# Antibody Fv variants against tRNA_anti-like

The target is tRNA_anti-like from Methylophilus.

Target sequence: MMTLQHYRCGLAVGLLTLGLAGCDQAPETENARDNTRLEEQAPLETTASEIAKEYADNAVAADNKFKDRTFNVSGTIVDVNKNAINEPFVSLQGGVDATKEPQFAFIVSDREKAFKLKPGQHIKLQCKGLGDLAEAPMAGECKVLE

Starting Fv: VH: QVQLQESGPGLVKPSETLSLTCTVSGFSVSSYILHWVRQAPGKGLEWLGVIDGEGNTAYNTPFTSRLTISVDTSKNQFSLKLSSVTAADTAVYYCARHRIFVIDHWGQGTLVTVSS VL: EIVLTQSPDFQSVTPKEKVTITCRASQSVKFFLHWYQQKPDQSPKLLIKHISALESGIPSRFSGSGSGTDFTLTINSLEAEDAATYYCQQSHSNPPTFGQGTKLEIK

The two are predicted to dock like this:
Amino acid sequence: MMTLQHYRCGLAVGLLTLGLAGCDQAPETENARDNTRLEEQAPLETTASEIAKEYADNAVAADNKFKDRTFNVSGTIVDVNKNAINEPFVSLQGGVDATKEPQFAFIVSDREKAFKLKPGQHIKLQCKGLGDLAEAPMAGECKVLE
Amino acid sequence: QVQLQESGPGLVKPSETLSLTCTVSGFSVSSYILHWVRQAPGKGLEWLGVIDGEGNTAYNTPFTSRLTISVDTSKNQFSLKLSSVTAADTAVYYCARHRIFVIDHWGQGTLVTVSS
Amino acid sequence: EIVLTQSPDFQSVTPKEKVTITCRASQSVKFFLHWYQQKPDQSPKLLIKHISALESGIPSRFSGSGSGTDFTLTINSLEAEDAATYYCQQSHSNPPTFGQGTKLEIK
Repeated sequence: MMTLQHYRCGLAVGLLTLGLAGCDQAPETENARDNTRLEEQAPLETTASEIAKEYADNAVAADNKFKDRTFNVSGTIVDVNKNAINEPFVSLQGGVDATKEPQFAFIVSDREKAFKLKPGQHIKLQCKGLGDLAEAPMAGECKVLE
Repeated sequence: QVQLQESGPGLVKPSETLSLTCTVSGFSVSSYILHWVRQAPGKGLEWLGVIDGEGNTAYNTPFTSRLTISVDTSKNQFSLKLSSVTAADTAVYYCARHRIFVIDHWGQGTLVTVSS
Repeated sequence: EIVLTQSPDFQSVTPKEKVTITCRASQSVKFFLHWYQQKPDQSPKLLIKHISALESGIPSRFSGSGSGTDFTLTINSLEAEDAATYYCQQSHSNPPTFGQGTKLEIK
């Protein structure tokens, strides 16, 4: 709970432990102008079953966390498929039911690795989130991390 | 700002080769699968083929003997050549970007007329 | 190859009406079914991806539904600017194919 302490000290007070100089001025202290560089920090880590549960629980919150963001996801391969233009994709175990397994498409440079994958393997991927389709999470631009 | 722009001759004679170039900006051709799609006047959309940044292609079956798609990563371009054209090849030709199971951006299209 | 059959081919519509367009696939395309809008003299624009997900910037009056082989595009309160041809497209099996199109015109 980060509430008011960080805050503005507008409140100020009495303090407990603080050792904080953090009661800085709100108006001019937003260094958020460089926040775009923060996207280069280490990606969020998750599993196929956890992202599936998050989308089933609250798709809006899950989109805020994963959609258009890079994240690492691990899980066991259920299927290896290719689509209408021979783009490989996998489903990982962990969907809220068997019809909702998360779906992951690979970046072009990893196509050869993707075609060697097999059902039953445990893998870790770095992907960009695409939201969900009826509680089946979707991501693309995936790289094999193992 | 993803953009794709087709260029090439608007008129091609029968039996010759139709040649088009798609110049892209806002992304690298090496990182995406890229489509060619065409539309004859008053008709629907017809998928021609794709290429990836490594030069791997897939073509729609009727075109496999006449169609070549190529990519030039240094110019950020990809190209289409369709040989032995007839009037049936008159169409608006679109280049397009594939992003994860779907085409997300289309060029403006260029009309190519095959006529003597 | 998978044939996508749209219905109707053409519909004359009045603003504010609800419009429904269907797309039937000759075999299952799972969730790999997408809708494009093409206004006169323009290139196609992605409208709905993966059956029901609206592309960014698309008004909420558009919705998609269906599964497997039978899919529907709905416009809940038609606006004049929605006069266009609508195409379904499958990306499940090679080659990717489009439906023949449904043209909507304003009365």

All structures and outcomes here are computed predictions, and none has been tested by experiment.

## CDR-L3 and CDR-H3

The first mutant pairs VL Ser91Asn with VL His92Gly in CDR-L3 (numbering runs sequentially along each chain). The model cannot place the starting Fv reliably, so neither original residue has contacts we can trust. Predicted affinity stays about level. The mutant's placement is also uncertain, and the start remains the working design.

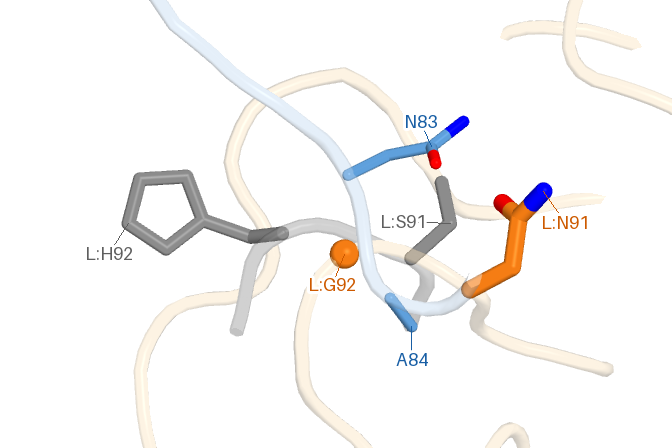
VL Ser91Asn and His92Gly near target Asn83 and Ala84, with old side chains in gray, new ones in orange and target residues in blue. Each close-up shows one of several predicted models, with close polar atoms joined by dashes; the text goes by what most predictions agree on, which may be fewer bonds.

VH Phe101Arg replaces a CDR-H3 ring, whose partners are unresolved, with a long, charged side chain. This mutant underperforms in silico and is dropped. It has no dependable pose to show why.

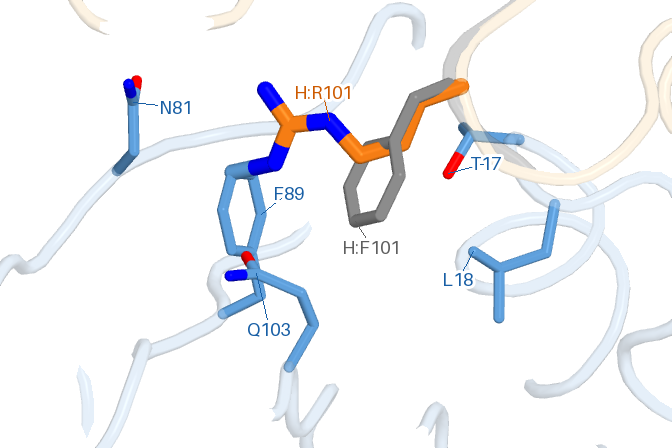
VH Phe101Arg, with the old binder laid onto the new pose, and target Thr17, Leu18, Asn81, Phe89 and Gln103.

VH Phe101Leu removes the same ring but keeps the position hydrophobic. Predicted affinity falls, so Phe stays. The docking is again unsettled, though the two results together suggest that the ring offers something neither replacement supplies.

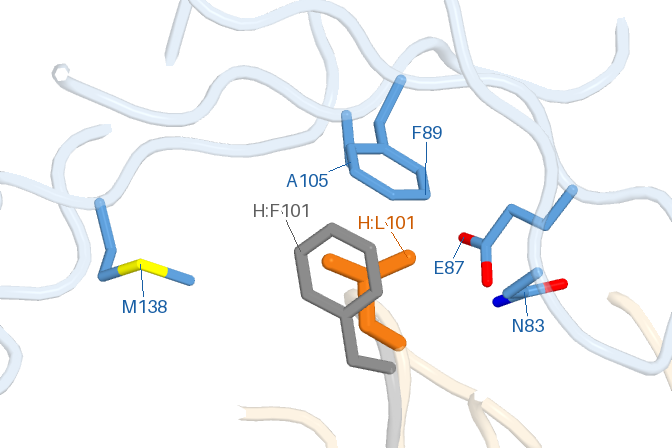
VH Phe101Leu with target Asn83, Glu87, Phe89, Ala105 and Met138.

## CDR-H1 and the VL loops

Next, VH Ile33Tyr in CDR-H1 comes with VL His92Lys in CDR-L3, at positions with no assignable contacts in the start. By the model, this mutant is far more likely to bind, and it becomes the working design. The Fv now sits in a defined orientation, with VH Tyr33 against target Ile85, Glu87 and Val108, and VL Lys92 making a backbone-to-backbone hydrogen bond with target Ala84. A broad ring plausibly covers that partly nonpolar patch better than Ile, while the bond from VL Lys92 does not involve its side chain. Still, the mutations come together, so neither can claim the gain alone.

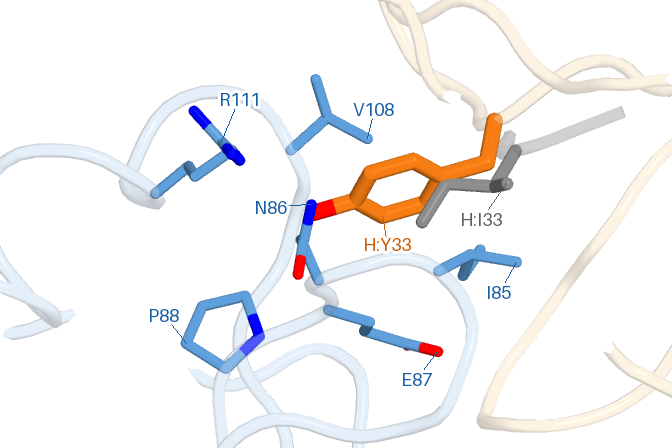
VH Ile33Tyr with target Ile85, Asn86, Glu87, Pro88, Val108 and Arg111.

VH Ser31Asn enlarges a CDR-H1 residue that only grazes target Val108. The mutant is about as likely to bind, by the model, and is not kept. Asn makes the same glancing contact, so the position is probably too peripheral for this swap to matter.

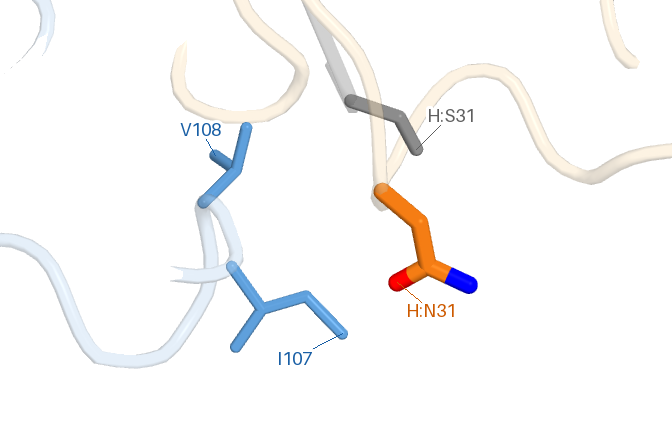
VH Ser31Asn beside target Ile107 and Val108.

VL Phe31Ile in CDR-L1 is combined with VL Ser56Gln in CDR-L2. The Phe ring lies against target Gln103, Leu133 and Met138, while the Ser has no lasting contact with the target. Predicted affinity falls, and both mutations are left behind.

VL Ile31 keeps only target Leu133, and VL Gln56 finds no steady partner. Nearby, VH Ile100, VH Phe101 and VL His50 gain packing with target Ala105, Asn83 and Leu133, respectively, while VL Phe32 loses target Asn83 and VL Ile51 loses target Leu133. Losing the ring's reach is the likeliest cause, although the pair does not isolate it.

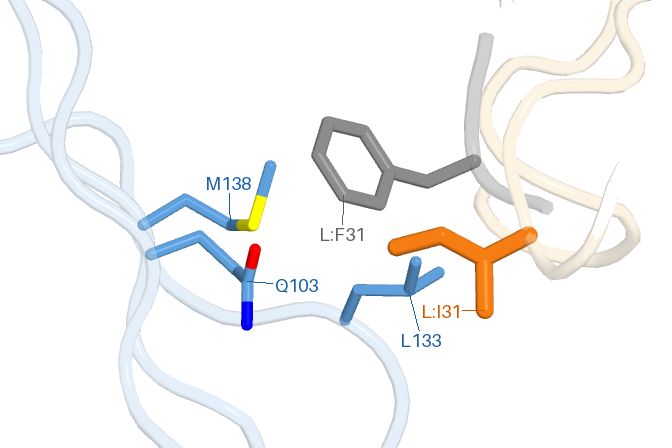
VL Phe31Ile with target Gln103, Leu133 and Met138.

In CDR-L3, VL Ser93Arg changes a residue that just brushes target Ala84. Performance in silico is essentially unchanged, and Ser is retained. Arg is no more engaged, and its charge apparently finds nothing to pair with.

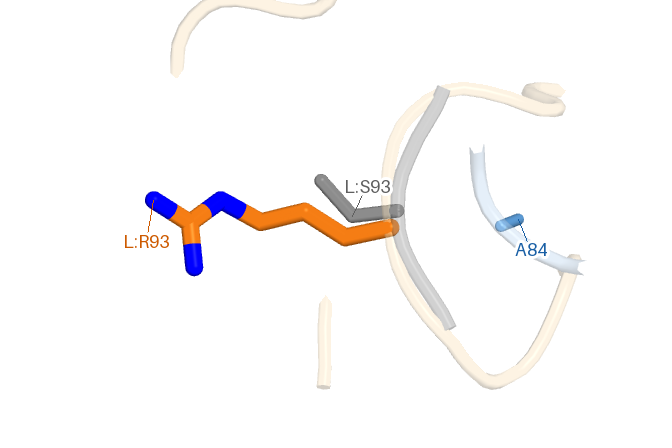
VL Ser93Arg beside target Ala84.

VH Tyr33Asn puts a small amide in place of the ring resting on target Ile85, Glu87 and Val108. Predicted affinity falls steeply, so Tyr stays. The model can no longer settle on a pose, even with VL Lys92 present. This suggests that the tyrosine anchors the interface and that Asn is too short and polar to stand in for it.

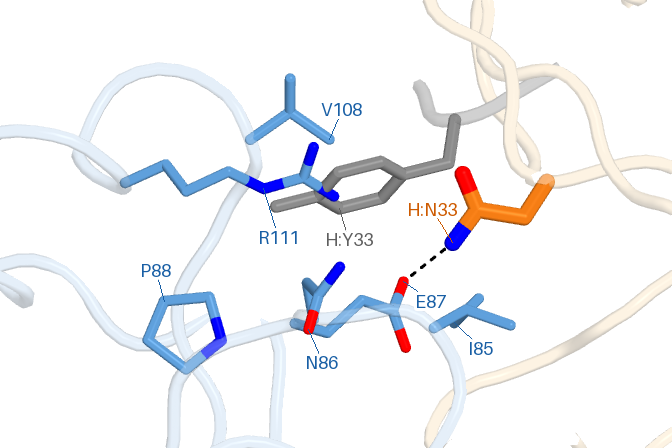
VH Tyr33Asn with target Ile85, Asn86, Glu87, Pro88, Val108 and Arg111.

## The target surface from Lys128 to Glu141

VH Arg99Tyr alters a CDR-H3 residue that forms a salt bridge with target Glu141 and also lies near the positive charge of target Lys128. The mutant outperforms the working design in silico by a wide margin and replaces it. VH Tyr99 hydrogen-bonds to target Glu141 and packs against it, and neighboring VH Ile100 gains contact with target Ala105. My reading is that a neutral donor still satisfies the carboxylate while escaping repulsion from the lysine. A salt bridge has to be judged together with the charges around it.

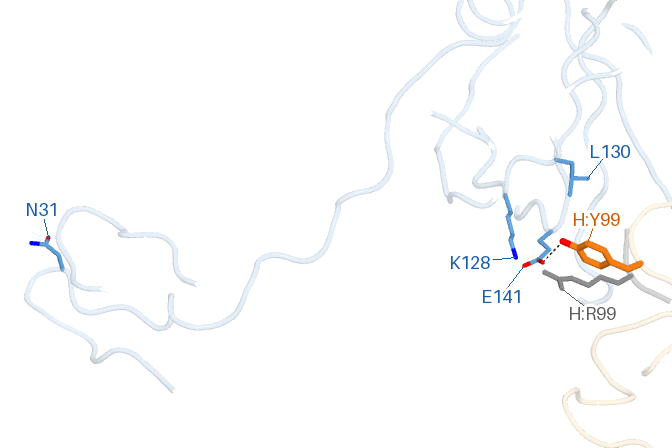
VH Arg99Tyr with target Asn31, Lys128, Leu130 and Glu141.

In CDR-L2, VL His50Leu replaces an imidazole that leans on target Met138. Predicted affinity rises, and the mutation is carried forward. The Leu sits against target Leu133 instead, and VH His98 picks up packing with target Glu87. An aliphatic side chain probably suits this greasy patch better than a polar ring does.

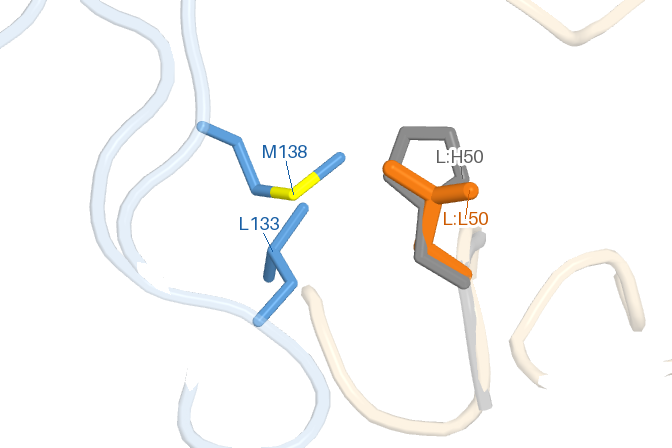
VL His50Leu with target Leu133 and Met138.

VL Phe31Thr and VL Leu50Trp then change this region together. In the working design, the Phe touches target Gln103 and Met138, and the Leu touches target Leu133. The model rates this mutant less likely to bind, and it is set aside.

VL Thr31 reaches only target Leu133, while VL Trp50 spans target Leu133 and Met138. VL Pro96 gains target Ile85, but packing is lost between VH His98 and target Glu87 and between VL Phe32 and target Asn83. Both mutants lacking VL Phe31 fare worse, which points toward that ring, but the bulk of Trp could also be responsible here.

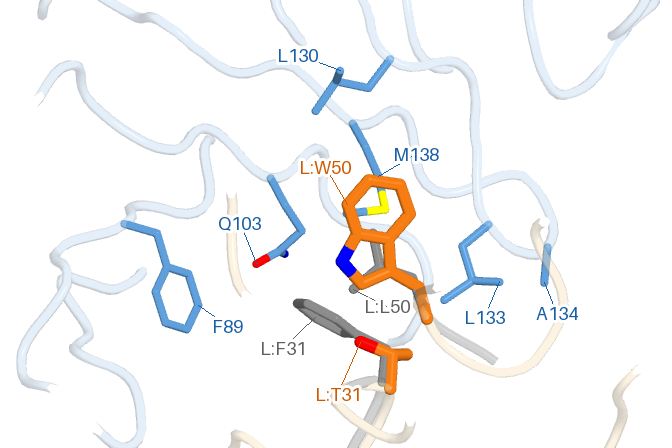
VL Phe31Thr and Leu50Trp with target Phe89, Gln103, Leu130, Leu133, Ala134 and Met138.

## The VH loops around target Glu87

VH Phe101Leu is now made in a design with a defined pose. Here the Phe packs against target Glu87, Phe89, Ala105 and Met138, and its backbone hydrogen-bonds to that glutamate. The mutant underperforms in silico and is not adopted.

Leu preserves the backbone bond but packs only against target Ala105. VH His98 and VL Asn94 also lose their packing with target Glu87 and Ala84, respectively, and a new salt bridge from VH Asp52 to target Arg111 does not make up the difference. Leu appears too small to fill the space the ring occupies.

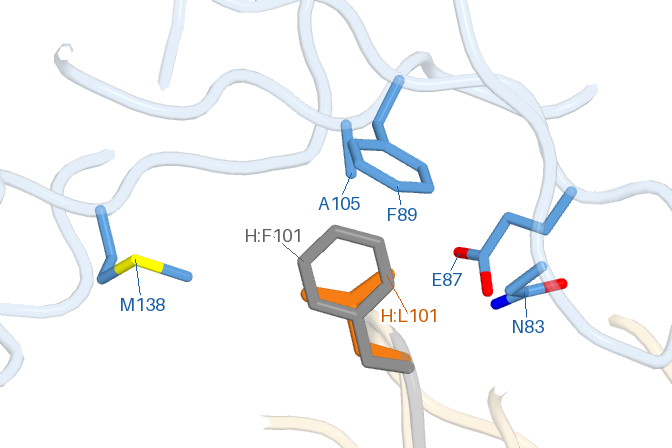
VH Phe101Leu among target Asn83, Glu87, Phe89, Ala105 and Met138.

VH His98Asn shortens a residue that lies against target Ile85 and Glu87 and hydrogen-bonds to the latter. Predicted affinity hardly moves, and the working design keeps His. Asn retains the hydrogen bond and the contact with target Ile85, so the packing it gives up against the glutamate seems dispensable.

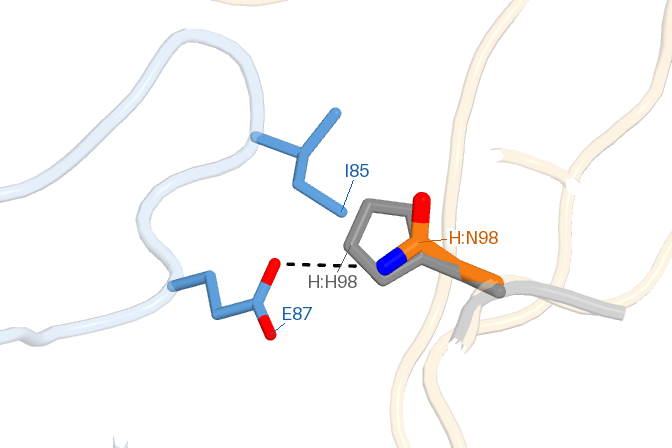
VH His98Asn with target Ile85 and Glu87.

VH Tyr32Thr is paired with VH Phe101Tyr. The original Tyr only skims target Val108, whereas the Phe nestles among target Glu87, Phe89, Ala105 and Met138. By the model, the pair is less likely to bind, and neither mutation is kept.

VH Thr32 remains marginal. VH Tyr101 holds the backbone bond and most of the ring contacts, but both it and VH His98 stop packing against target Glu87. The added hydroxyl may fit poorly in this largely nonpolar site, though an effect of Thr on the shape of CDR-H1 cannot be excluded.

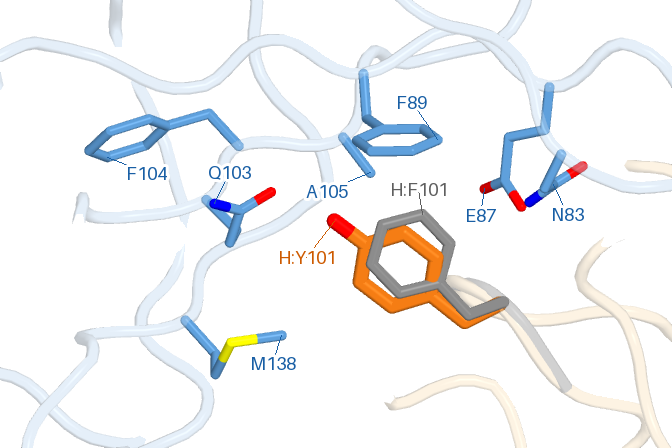
VH Phe101Tyr with target Asn83, Glu87, Phe89, Gln103, Phe104, Ala105 and Met138.

## The interface as a whole

The top-ranked design carries VH Ile33Tyr, VH Arg99Tyr, VL His50Leu and VL His92Lys. It far outperforms the start in silico, and its interface is predicted with confidence.

Final Fv: VH: QVQLQESGPGLVKPSETLSLTCTVSGFSVSSYYLHWVRQAPGKGLEWLGVIDGEGNTAYNTPFTSRLTISVDTSKNQFSLKLSSVTAADTAVYYCARHYIFVIDHWGQGTLVTVSS VL: EIVLTQSPDFQSVTPKEKVTITCRASQSVKFFLHWYQQKPDQSPKLLIKLISALESGIPSRFSGSGSGTDFTLTINSLEAEDAATYYCQQSKSNPPTFGQGTKLEIK

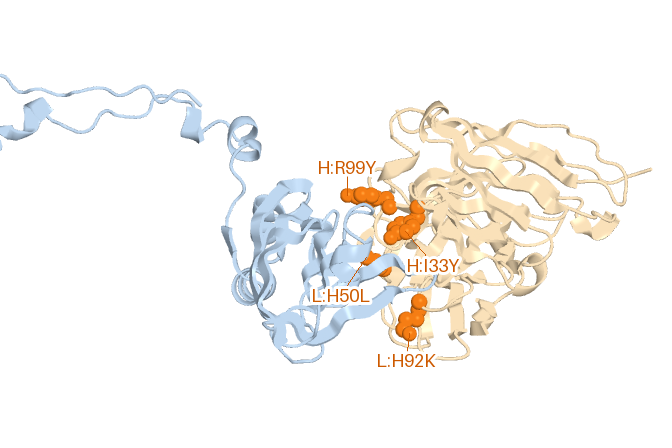
The final complex, with the target in pale blue, the binder in pale orange and side chains that differ from the start as orange spheres.

The predictions favor an interface built on aromatic side chains. Tyr at VH 33 covers target Ile85, Glu87 and Val108, and Phe at VH 101 fills the site lined by target Phe89, Ala105 and Met138. At VH 99 they favor Tyr, an uncharged donor for target Glu141, with VH Ile100 alongside on target Ala105, Leu130 and Gly140. At VH 98, either His or Asn supplies a hydrogen bond to target Glu87.

On VL, the model prefers hydrophobic Leu50 against target Leu133 and, less certainly, aromatic Phe31 against target Gln103 and Met138. VL Ser91 and Lys92 hold target Ala84 through their backbones, so a specific need for Lys is unproven.

The predictions argue against a positive charge at VH 99 beside target Lys128, a small polar residue at VH 33, and Leu or Arg at VH 101. Tyr at VH 101, Trp at VL 50 and smaller residues at VL 31 are also suspect, though each appears only alongside another mutation. At the rim, the substitutions tried at VH 31 and VL 93 bring no predicted gain.